# Side-chain recognition between a nanobody and 3-dehydroquinate dehydratase

The target, 3-dehydroquinate dehydratase: MIVGVVLAKNAQKAVEKIKSGEADLYEVRLDHFSSFDGLEELEPFAPNLIFTFRSYEEGGRREASDEERLRVYKRVLELYPAYVDVGLNSGIAERVVKEAREKRVGVVLSYHNFEETPDFWELLGVVKAMEALEPDVMKIVTMARSLGDNLRIARLYEGRENVVAFCMGSLGRLSRLISALLAPFTYASLDEEAAPGQLTVEELRRAIEVVGDGR

The starting nanobody binder, numbered sequentially along its chain: EVQLVESGGGLVQPGGSLRLSCAASGFTVNIAAMGWFRQAPGQEREFVALIAWGTDSTDYEDSAKGRFTISRDNAKNTVYLQMNSLKPEDTGVYFCAAMELVLDRSYFDSYWGQGTQVTVSS

This is the structural model for those sequences.
């Protein structure tokens, strides 16, 4: 399954992108919204949505207090989305997980390293930290500094079926393809590259057809 | 601040067993995992075993799998490494480490003990 990343300024524009998209799921980046008016317009699509209010410290678009972010998460949880995504290192992570679980909404717990791909034991430590909160999916994203980093992060799939792990950057594209085959879902841009080395939904589907169909 | 003190090292014959202990103080609720590493003379420190602090989840380096067992005692803030079927290649200084989640940041802190010597020889 492919998650199309929705970068829009409000709910109305997000709906337009979802309606025209060809992804299986859509991640709505709430940190890109300039207004939270009309969130209920997303309700018809909620069973296929992941809501994310990415914190500024984790590469989000805007600064927002923990209280503001939590309020927005509580609002989108009332739409019963497929998932909410919250950062492992966020001060509100535990509260968001609890709120989502009470409503039987899936939880993606995420970690981003924009500088490098840590040694494997450190990646295992991130997994251990995530497992303590019992997420439905663990998302681990790092920056590739060499082609070997694709192999290091891909080791996380051994013995784990609820992991999405890949490297950012042009050197990380191999790990993005691996995630498309081994993760429960992975991420692609709807229109144009949203992050370094990110593939479009169309590009990722074509790559999967070449690699996966011969198996 | 987290401080780690290892004990239980010593001299043992091949095929023997040792149990290492790592007592933690200054422990915060944000410790995500603890682990054991070893370093032979002239070599880099290598990963041996890791245990989650909040679950029973463990991971082992291939050479330790099946011979070593990591465990914890929450009441004592202590992590153990039970080492069985010891080989001369297991000789080295064994270090305890802890990995702390730093809230509202995008990183983790690591803390290290001073190490305990394990020598496996005839």
């Amino acid at each position: 399954m492919i998650v199309g990343v929705v970068l829009a300024k409000n709910a109305q524009k997000a709906v337009e992108k979802i309606k025209s998209g060809e992804a299986d799921l859509y991640e709505v980046r709430l940190d890109h919204f300039s207004s939270f008016d009309g969130l209920e317009e997303l309700e018809p699509f909620a069973p296929n949505l992941i809501f994310t209010f990415r914190s500024y410290e984790e590469g989000g678009r805007r600064e927002a207090s923990d209280e503001e972010r939590l309020r927005v998460y509580k609002r989108v949880l009332e739409l019963y989305p497929a998932y909410v995504d919250v950062g492992l290192n966020s001060g509100i992570a535990e509260r968001v997980v609890k709120e989502a679980r009470e409503k039987r909404v899936g939880v993606v717990l995420s970690y981003h390293n924009f500088e490098e791909t840590p040694d494997f034991w450190e990646l295992l430590g991130v997994v251990k930290a995530m497992e303590a909160l019992e997420p439905d999916v663990m998302k681990i994203v790092t920056m590739a500094r060499s082609l070997g980093d694709n192999l290091r992060i891909a080791r996380l799939y051994e013995g784990r079926e609820n992991v999405v792990a890949f490297c950012m950057g042009s050197l990380g594209r191999l790990s993005r393809l691996i995630s498309a085959l081994l993760a429960p879902f992975t991420y692609a841009s709807l229109d144009e590259e949203a992050a370094p080395g990110q593939l479009t939904v169309e590009e990722l589907r074509r790559a999967i057809e070449v690699v996966g169909d011969g198996r | 601040e987290v401080q780690l003190v290892e004990s239980g090292g010593g001299l043992v014959q091949p095929g023997g067993s040792l149990r290492l202990s790592c007592a933690a103080s200054g422990f915060t609720v944000n410790i995500a995992a603890m682990g054991w590493f070893r370093q032979a003379p002239g070599q880099e420190r290598e990963f041996v075993a890791l245990i989650a602090w909040g679950t029973d989840s463990t991971d082992y380096e291939d050479s330790a799998k099946g011979r070593f067992t990591i465990s914890r005692d929450n009441a004592k803030n202590t992590v153990y490494l039970q080492m069985n079927s010891l080989k001369p290649e297991d000789t080295g200084v064994y270090f305890c480490a802890a990995m702390e989640l730093v809230l509202d940041r995008s990183y983790f802190d690591s803390y290290w003990g001073q190490g305990t010597q394990v020598t496996v020889s005839s």

All structures and binding effects described here are predicted by computation, and none has been measured in a laboratory.

## 1. Design with p.Asp104Tyr

For the p.Asp104Tyr variant, binding to the target probably improves. In the binder's CDR3, Asp104 holds a negative charge close to the target's Asp66. Tyrosine instead hydrogen-bonds to Asp66, rests against it and target Gly91, and keeps the backbone pairing with target Asn89. Exchanging repulsion for a hydrogen bond plausibly explains the gain. This design becomes the running best.

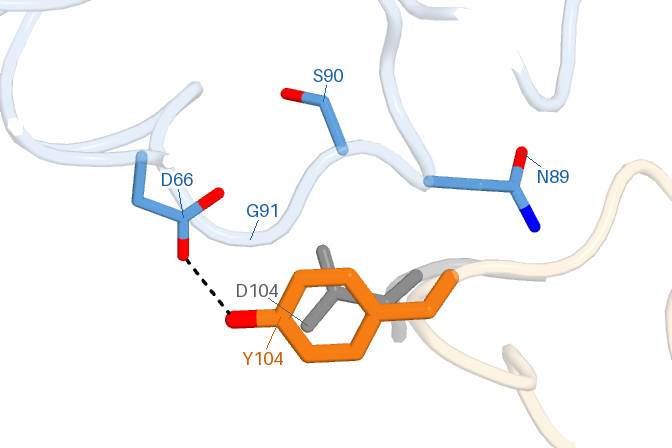
The p.Asp104Tyr edit, with the old side chain gray, the new one orange, and target Asp66, Asn89, Ser90 and Gly91 blue. Here and below, any dashes link polar atoms that lie close in one sampled model; the text goes by what most predictions agree on, which may be fewer bonds.

## 2. Design with p.Ala33Val

The binding outlook for p.Ala33Val is likely negative. Ala33 in CDR1 only grazes target Gly125 and Lys128. Valine presses against both, but binder Phe47 loses target Trp121 and binder Ala52 loses Lys128. The branched side chain may wedge the surfaces apart, and alanine stays.

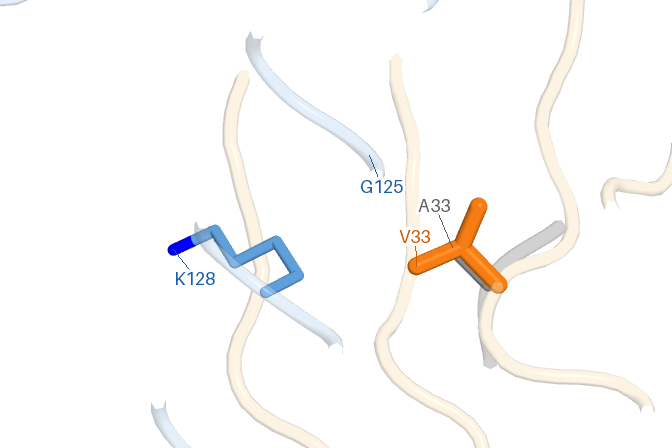
The p.Ala33Val edit beside target Gly125 and Lys128.

## 3. Design with p.Ala33Leu

With p.Ala33Leu, the binder is predicted to grip the target far worse than the running best does. Leucine lies against target Gly125, while binder Ala32, Leu50 and Met99 lose contact with target Ala129, Lys128 and Trp121, respectively. The penalty grows with side-chain size, suggesting little room opposite this helix.

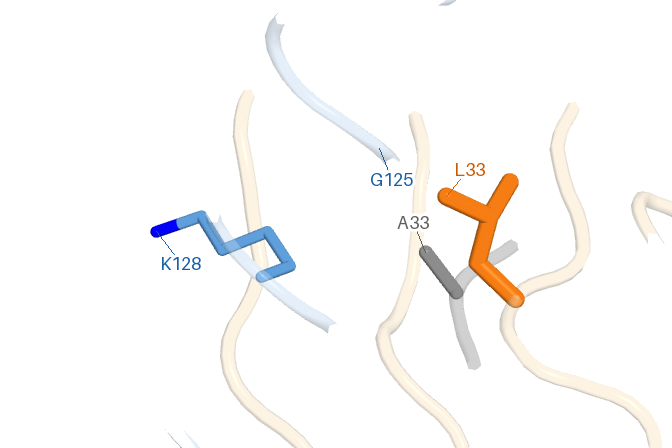
The p.Ala33Leu edit beside target Gly125 and Lys128.

## 4. Design with p.Ala52Asn

If the binder is given p.Ala52Asn, it will likely bind far worse. This CDR2 position still touches target Lys128 and adds a hydrogen bond to its backbone. However, binder Phe47, Leu101 and Leu103 part from target Trp121, Leu88 and Asn89. Accommodating the larger, polar group may shift the binder at a cost the new bond cannot repay.

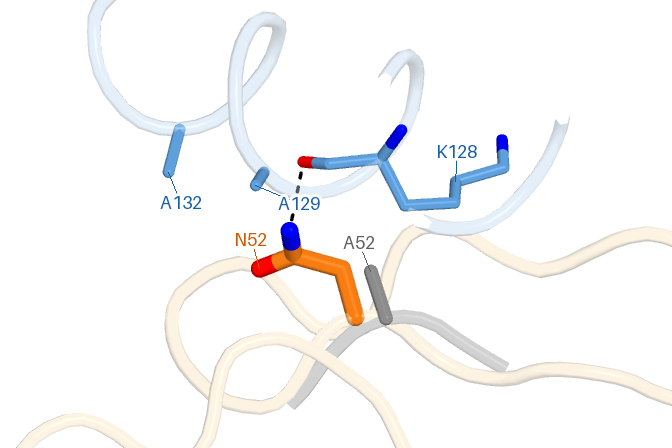
The p.Ala52Asn edit with target Lys128, Ala129 and Ala132.

## 5. Design with p.Thr55Ile, p.Tyr104Leu and p.Ser106Leu

For the variant combining p.Thr55Ile, p.Tyr104Leu and p.Ser106Leu, binding probably deteriorates sharply. Ile55 in CDR2 meets target Glu131, and Leu106 in CDR3 reaches target Glu58, Tyr111 and Phe114, where the old residues made only faint contact. Binder Leu104 keeps the backbone pairing with target Asn89 but gives up tyrosine's contacts with Asp66 and Gly91. That loss is a plausible cause, although the edits cannot be separated.

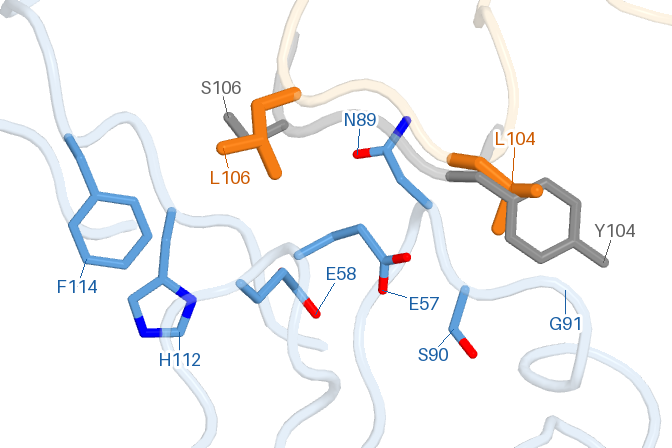
The p.Ser106Leu and p.Tyr104Leu edits, with target residues including Glu58, Asn89, Gly91 and Phe114.

## 6. Design with p.Asp59Gln

The predicted binding outlook for p.Asp59Gln is strongly negative. Asp59 in CDR2 forms salt bridges with target Lys128 and Arg160. Glutamine still touches target Leu124 and hydrogen-bonds to Arg160, but the salt bridges disappear. A neutral amide appears to be a poor substitute for a carboxylate beside these positive groups.

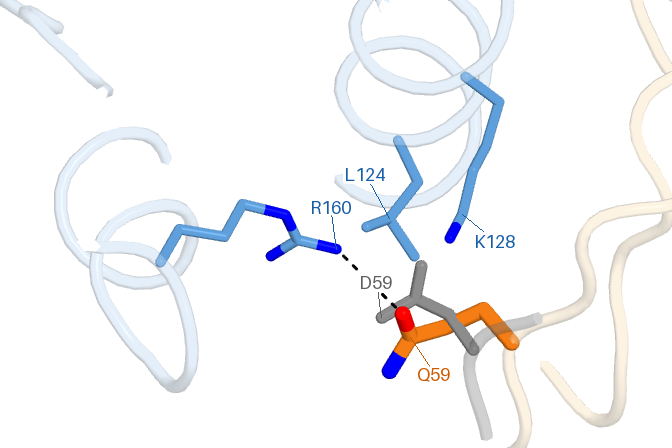
The p.Asp59Gln edit with target Leu124, Lys128 and Arg160.

## 7. Design with p.Thr55Arg

With p.Thr55Arg, the binder is expected to grip the target less well. Threonine only brushes target Glu131 and Ala132, whereas arginine lies against both and forms a salt bridge with Glu134. Binder Tyr107 loses its backbone hydrogen bond to target Asn89, but the contacts do not clearly explain the decline.

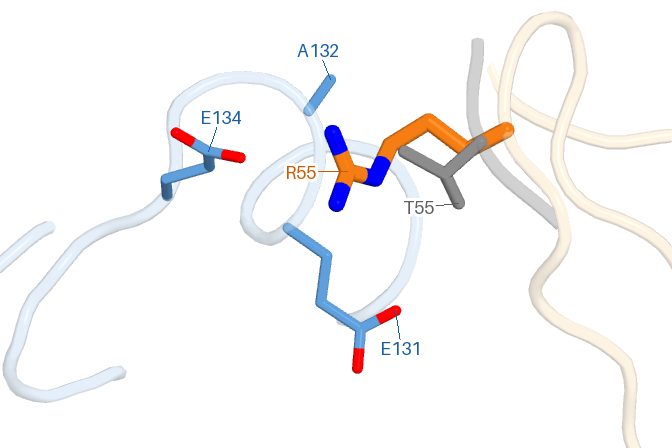
The p.Thr55Arg edit with target Glu131, Ala132 and Glu134.

## 8. Design with p.Ala33His

Given p.Ala33His, the binder will likely bind far worse. No reliable bound arrangement emerges, so histidine's contacts are unknown. The result agrees with valine and leucine: the space facing target Gly125 and Lys128 seems to suit only a small residue.

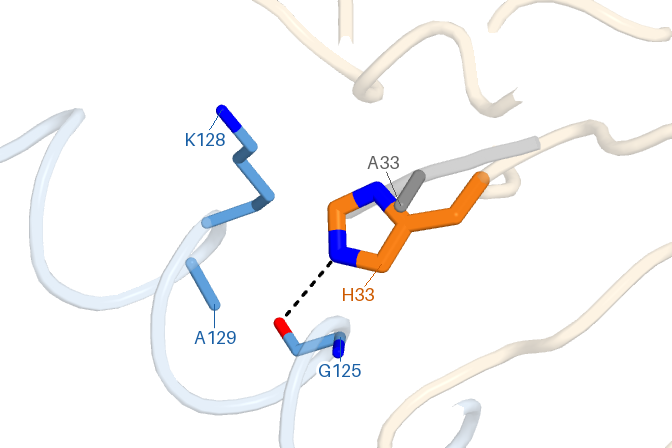
The p.Ala33His edit with target Gly125, Lys128 and Ala129.

## 9. Design with p.Thr55Phe, p.Thr58Lys and p.Phe108Asp

For the variant carrying p.Thr55Phe, p.Thr58Lys and p.Phe108Asp, binding probably weakens greatly. In CDR2, Phe55 settles on target Glu131 and Ala132, while Lys58 remains marginal to the interface. In CDR3, Phe108 had nestled among target Leu88, Tyr111, Val126 and Ala129. Aspartate abandons that largely nonpolar patch and sits near the like-charged target Glu122, and binder Tyr104 loses its hydrogen bond to target Asp66. Lost packing and repulsion could explain the result, but no edit is tested alone.

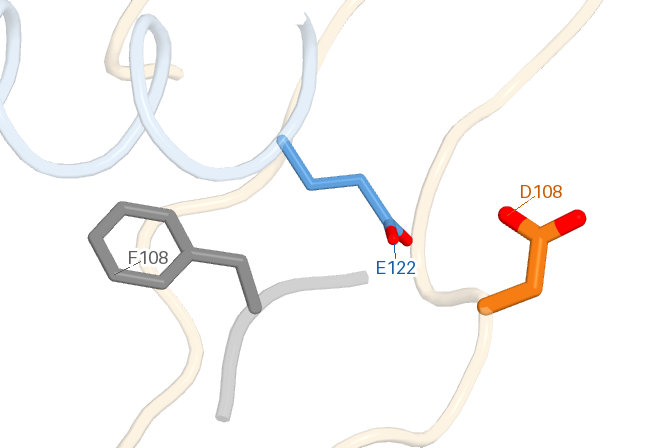
The p.Phe108Asp edit near target Glu122, with the old binder laid onto the new pose.

## 10. Design with p.Ile51Glu, p.Thr55His and p.Tyr104Lys

The computed binding outlook for p.Ile51Glu, p.Thr55His and p.Tyr104Lys together is strongly negative. In the running best, Ile51 and Thr55 of CDR2 hardly reach the target, while Tyr104 engages target Asp66, Asn89 and Gly91. The edited binder cannot be placed with confidence, so contacts cannot identify the cause.

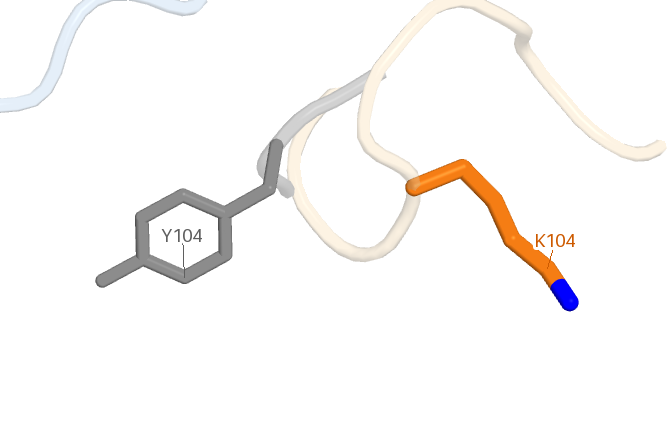
The p.Tyr104Lys edit, with the old binder laid onto the new pose and no target residue close enough to draw.

## 11. Design with p.Ala32Leu, p.Met99Thr and p.Val102His

With p.Ala32Leu, p.Met99Thr and p.Val102His, the modelled grip is far worse. Beforehand, Ala32 in CDR1 touches target Ala129. In CDR3, Met99 covers target Trp121, Glu122 and Gly125, and the Val102 backbone bonds to target Asn89. The new complex is too uncertain to interpret, so crowding at position 32 or lost packing at 99 remains conjecture.

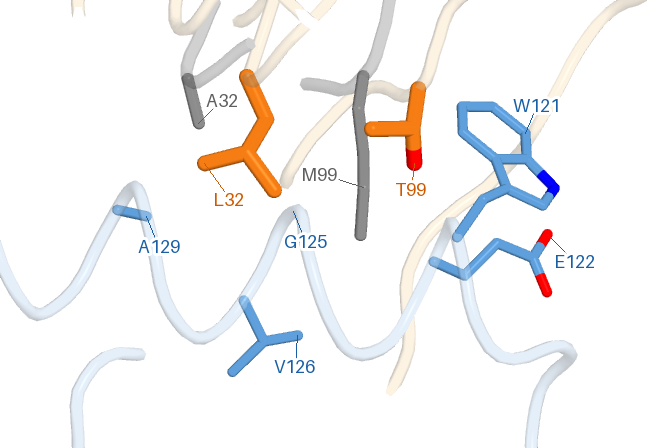
The p.Met99Thr and p.Ala32Leu edits, with target residues including Trp121, Gly125 and Ala129.

## 12. Design with p.Asp59Val

If the binder receives p.Asp59Val, it will likely bind far worse. Valine touches target Lys128 but forms no salt bridge with it or Arg160, and binder Leu50 loses target Leu124 and Lys128. Polar and nonpolar replacements both fare badly, which points to the negative charge as the feature that matters.

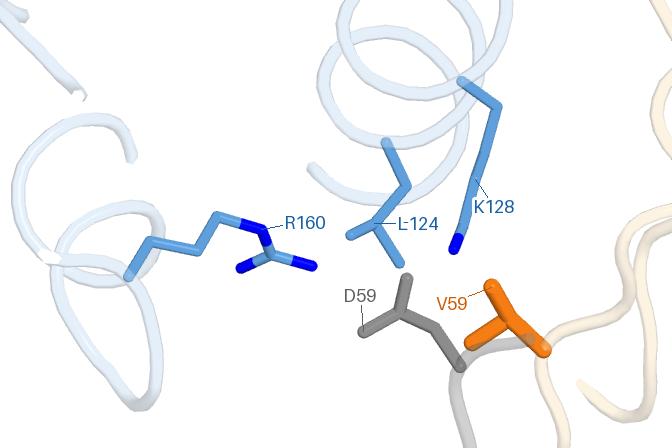
The p.Asp59Val edit with target Leu124, Lys128 and Arg160.

## 13. Design with p.Thr58Gln

For the p.Thr58Gln variant, binding probably improves slightly. Both side chains merely skim target Lys128, so the contacts offer no explanation. The edit joins p.Asp104Tyr in the running best.

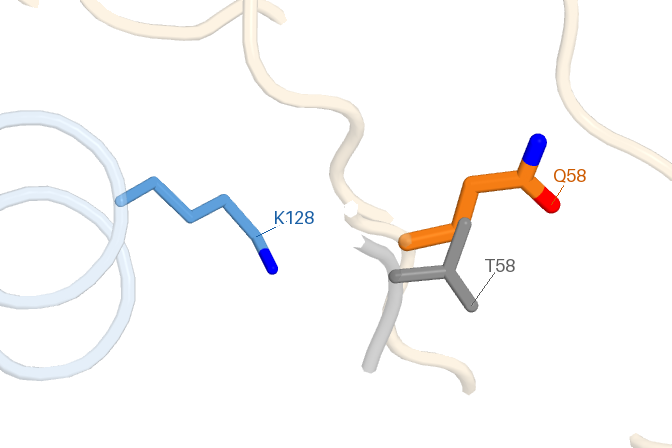
The p.Thr58Gln edit beside target Lys128.

## 14. Design with p.Met99Leu

The binding outlook for p.Met99Leu is likely neutral. Leucine covers target Trp121, Glu122 and Gly125 as methionine does, with contacts both gained and lost elsewhere. A nonpolar residue of similar size seems sufficient here. The running best keeps methionine.

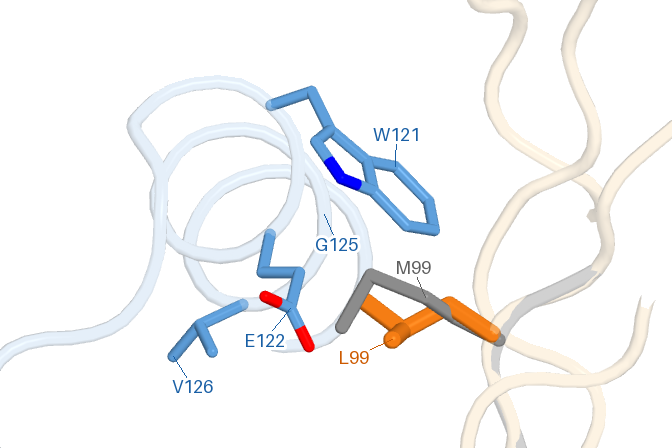
The p.Met99Leu edit with target Trp121, Glu122, Gly125 and Val126.

## 15. Design with p.Gln58Thr, p.Ser106Pro and p.Ser110His

With p.Gln58Thr, p.Ser106Pro and p.Ser110His, the binder is predicted to grip the target better. Both CDR3 serines had made only glancing contact. Pro106 now fits against target Tyr111 and Asn113, with a backbone hydrogen bond to Tyr111. Binder His110 leans on target Trp121 and hydrogen-bonds to Glu122, and binder Tyr104 extends its contacts to target Glu57 and Ser90.

Restoring Thr58 undoes a slight gain, so the benefit presumably comes from CDR3, though neither edit there can be credited alone. All three enter the running best.

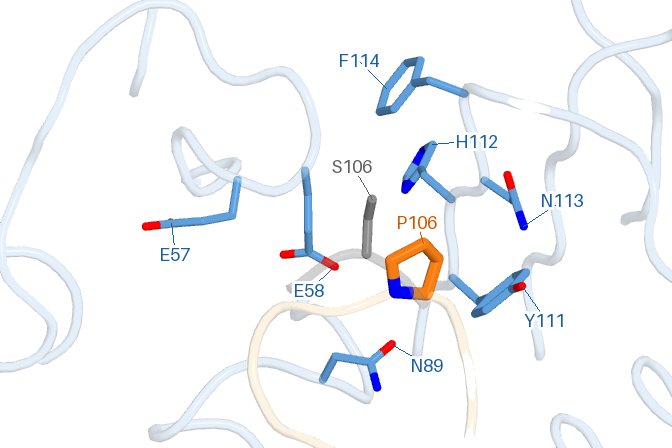
The p.Ser106Pro edit, with target residues including Tyr111, His112 and Asn113.

## 16. Design with p.Leu103Arg, p.Pro106Ser and p.Tyr107Gly

Given p.Leu103Arg, p.Pro106Ser and p.Tyr107Gly, the binder is predicted to bind worse, though with some doubt. Arg103 in CDR3 trades contact with target Gly91 for a salt bridge to Glu94 and hydrogen bonds to the Leu88 and Ser90 backbones. Binder Ser106 loses proline's packing, and Gly107 lacks tyrosine's hydrogen bonds to target Asn113, Glu115 and Glu116. Together these losses may outweigh the new bonds, and the edits are not kept.

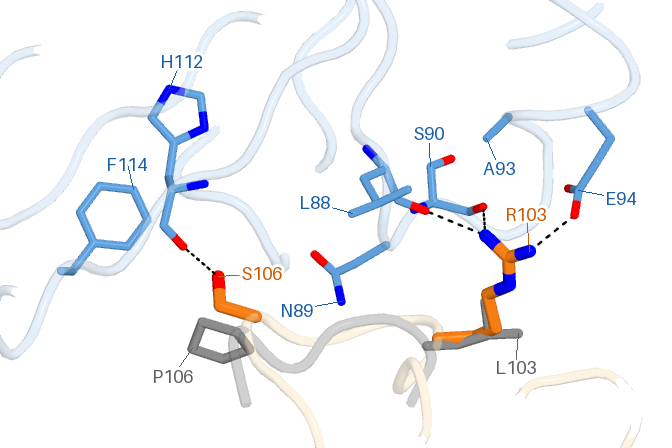
The p.Leu103Arg and p.Pro106Ser edits, with target residues including Leu88, Ser90, Glu94 and His112.

## 17. Design with p.Gly54Lys

For the p.Gly54Lys variant, binding probably improves. Gly54 in CDR2 has no lasting contact with the target, whereas lysine rests on target Ala132. No salt bridge appears, so the benefit may come from lysine's hydrocarbon stretch covering more of the helix. The edit is carried into the running best.

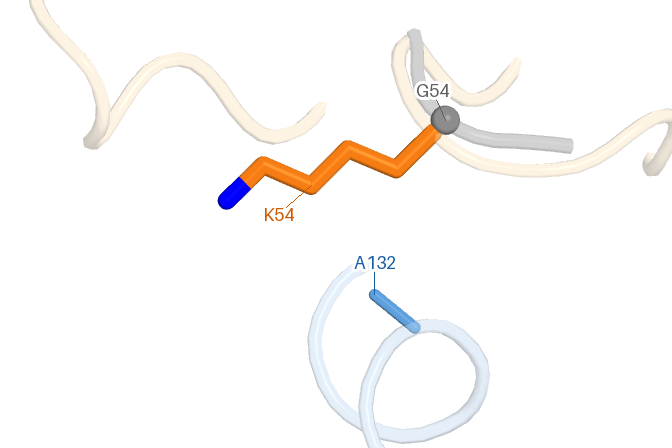
The p.Gly54Lys edit beside target Ala132.

## 18. Design with p.Leu103Pro

The binding outlook for p.Leu103Pro is likely negative. Leucine sits against target Gly91, while proline scarcely reaches target Asn89. Farther away, binder Asp59 loses its salt bridge to target Arg160 and binder Ser57 its hydrogen bond to target Glu131. Proline's constrained backbone may reshape CDR3 and tilt the binder. Leucine stays.

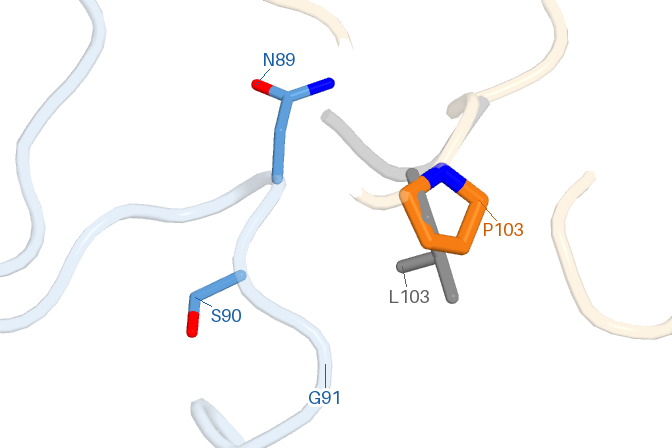
The p.Leu103Pro edit with target Asn89, Ser90 and Gly91.

## 19. Design with p.Ile51Glu

With p.Ile51Glu, the binder is expected to grip the target worse. Neither residue does more than graze target Lys128, yet binder Leu103 and Tyr104 lose contacts around target Ser90 and Gly91. The effect seems indirect, perhaps because a charge disturbs the nanobody's own packing beneath CDR2. The edit is not kept.

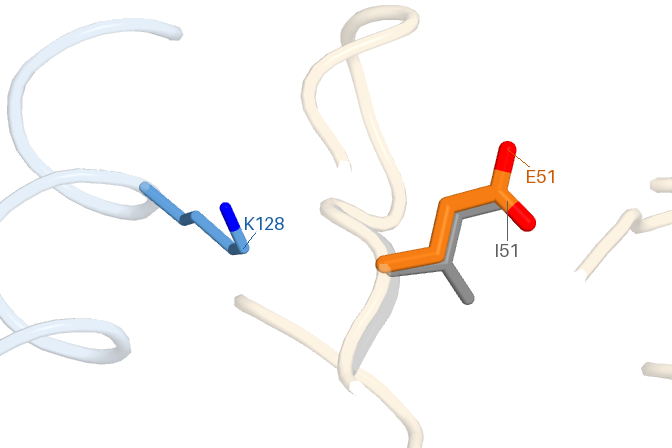
The p.Ile51Glu edit near target Lys128.

## What the target wants from a binder

The best design overall is design 17: EVQLVESGGGLVQPGGSLRLSCAASGFTVNIAAMGWFRQAPGQEREFVALIAWKTDSTDYEDSAKGRFTISRDNAKNTVYLQMNSLKPEDTGVYFCAAMELVLYRPYFDHYWGQGTQVTVSS

It carries p.Gly54Lys, p.Asp104Tyr, p.Ser106Pro and p.Ser110His, and is predicted to bind far better than the starting nanobody, through a confidently modelled interface.

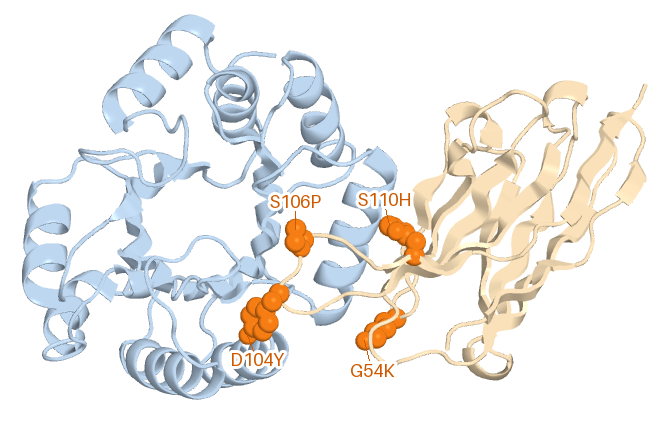
The final complex, with the target pale blue, the binder pale orange, and side chains that differ from the start as orange spheres.

Along the target helix from Trp121 to Ala132, the predictions favor a close, largely nonpolar fit. Binder Phe37, Phe47, Leu50, Met99 and Phe108 supply it, with leucine about as good at 99. Binder positions 33 and 52 do best as alanine, lysine at 54 extends the contact, and aspartate at 59 answers target Lys128 and Arg160.

In CDR3, the predictions favor backbone hydrogen bonds to target Asn89, leucine at binder position 103, and tyrosine at 104 facing target Asp66. Binder Pro106 and His110 are favored as a pair, and Tyr107 more tentatively for its hydrogen bonds.

The predictions disfavor added bulk at binder positions 33 and 52, a neutral residue at 59, arginine at 55, proline at 103, and negative charge at 51, 104 and possibly 108. A new hydrogen bond or salt bridge does not by itself improve predicted binding, and must be weighed against the contacts lost elsewhere.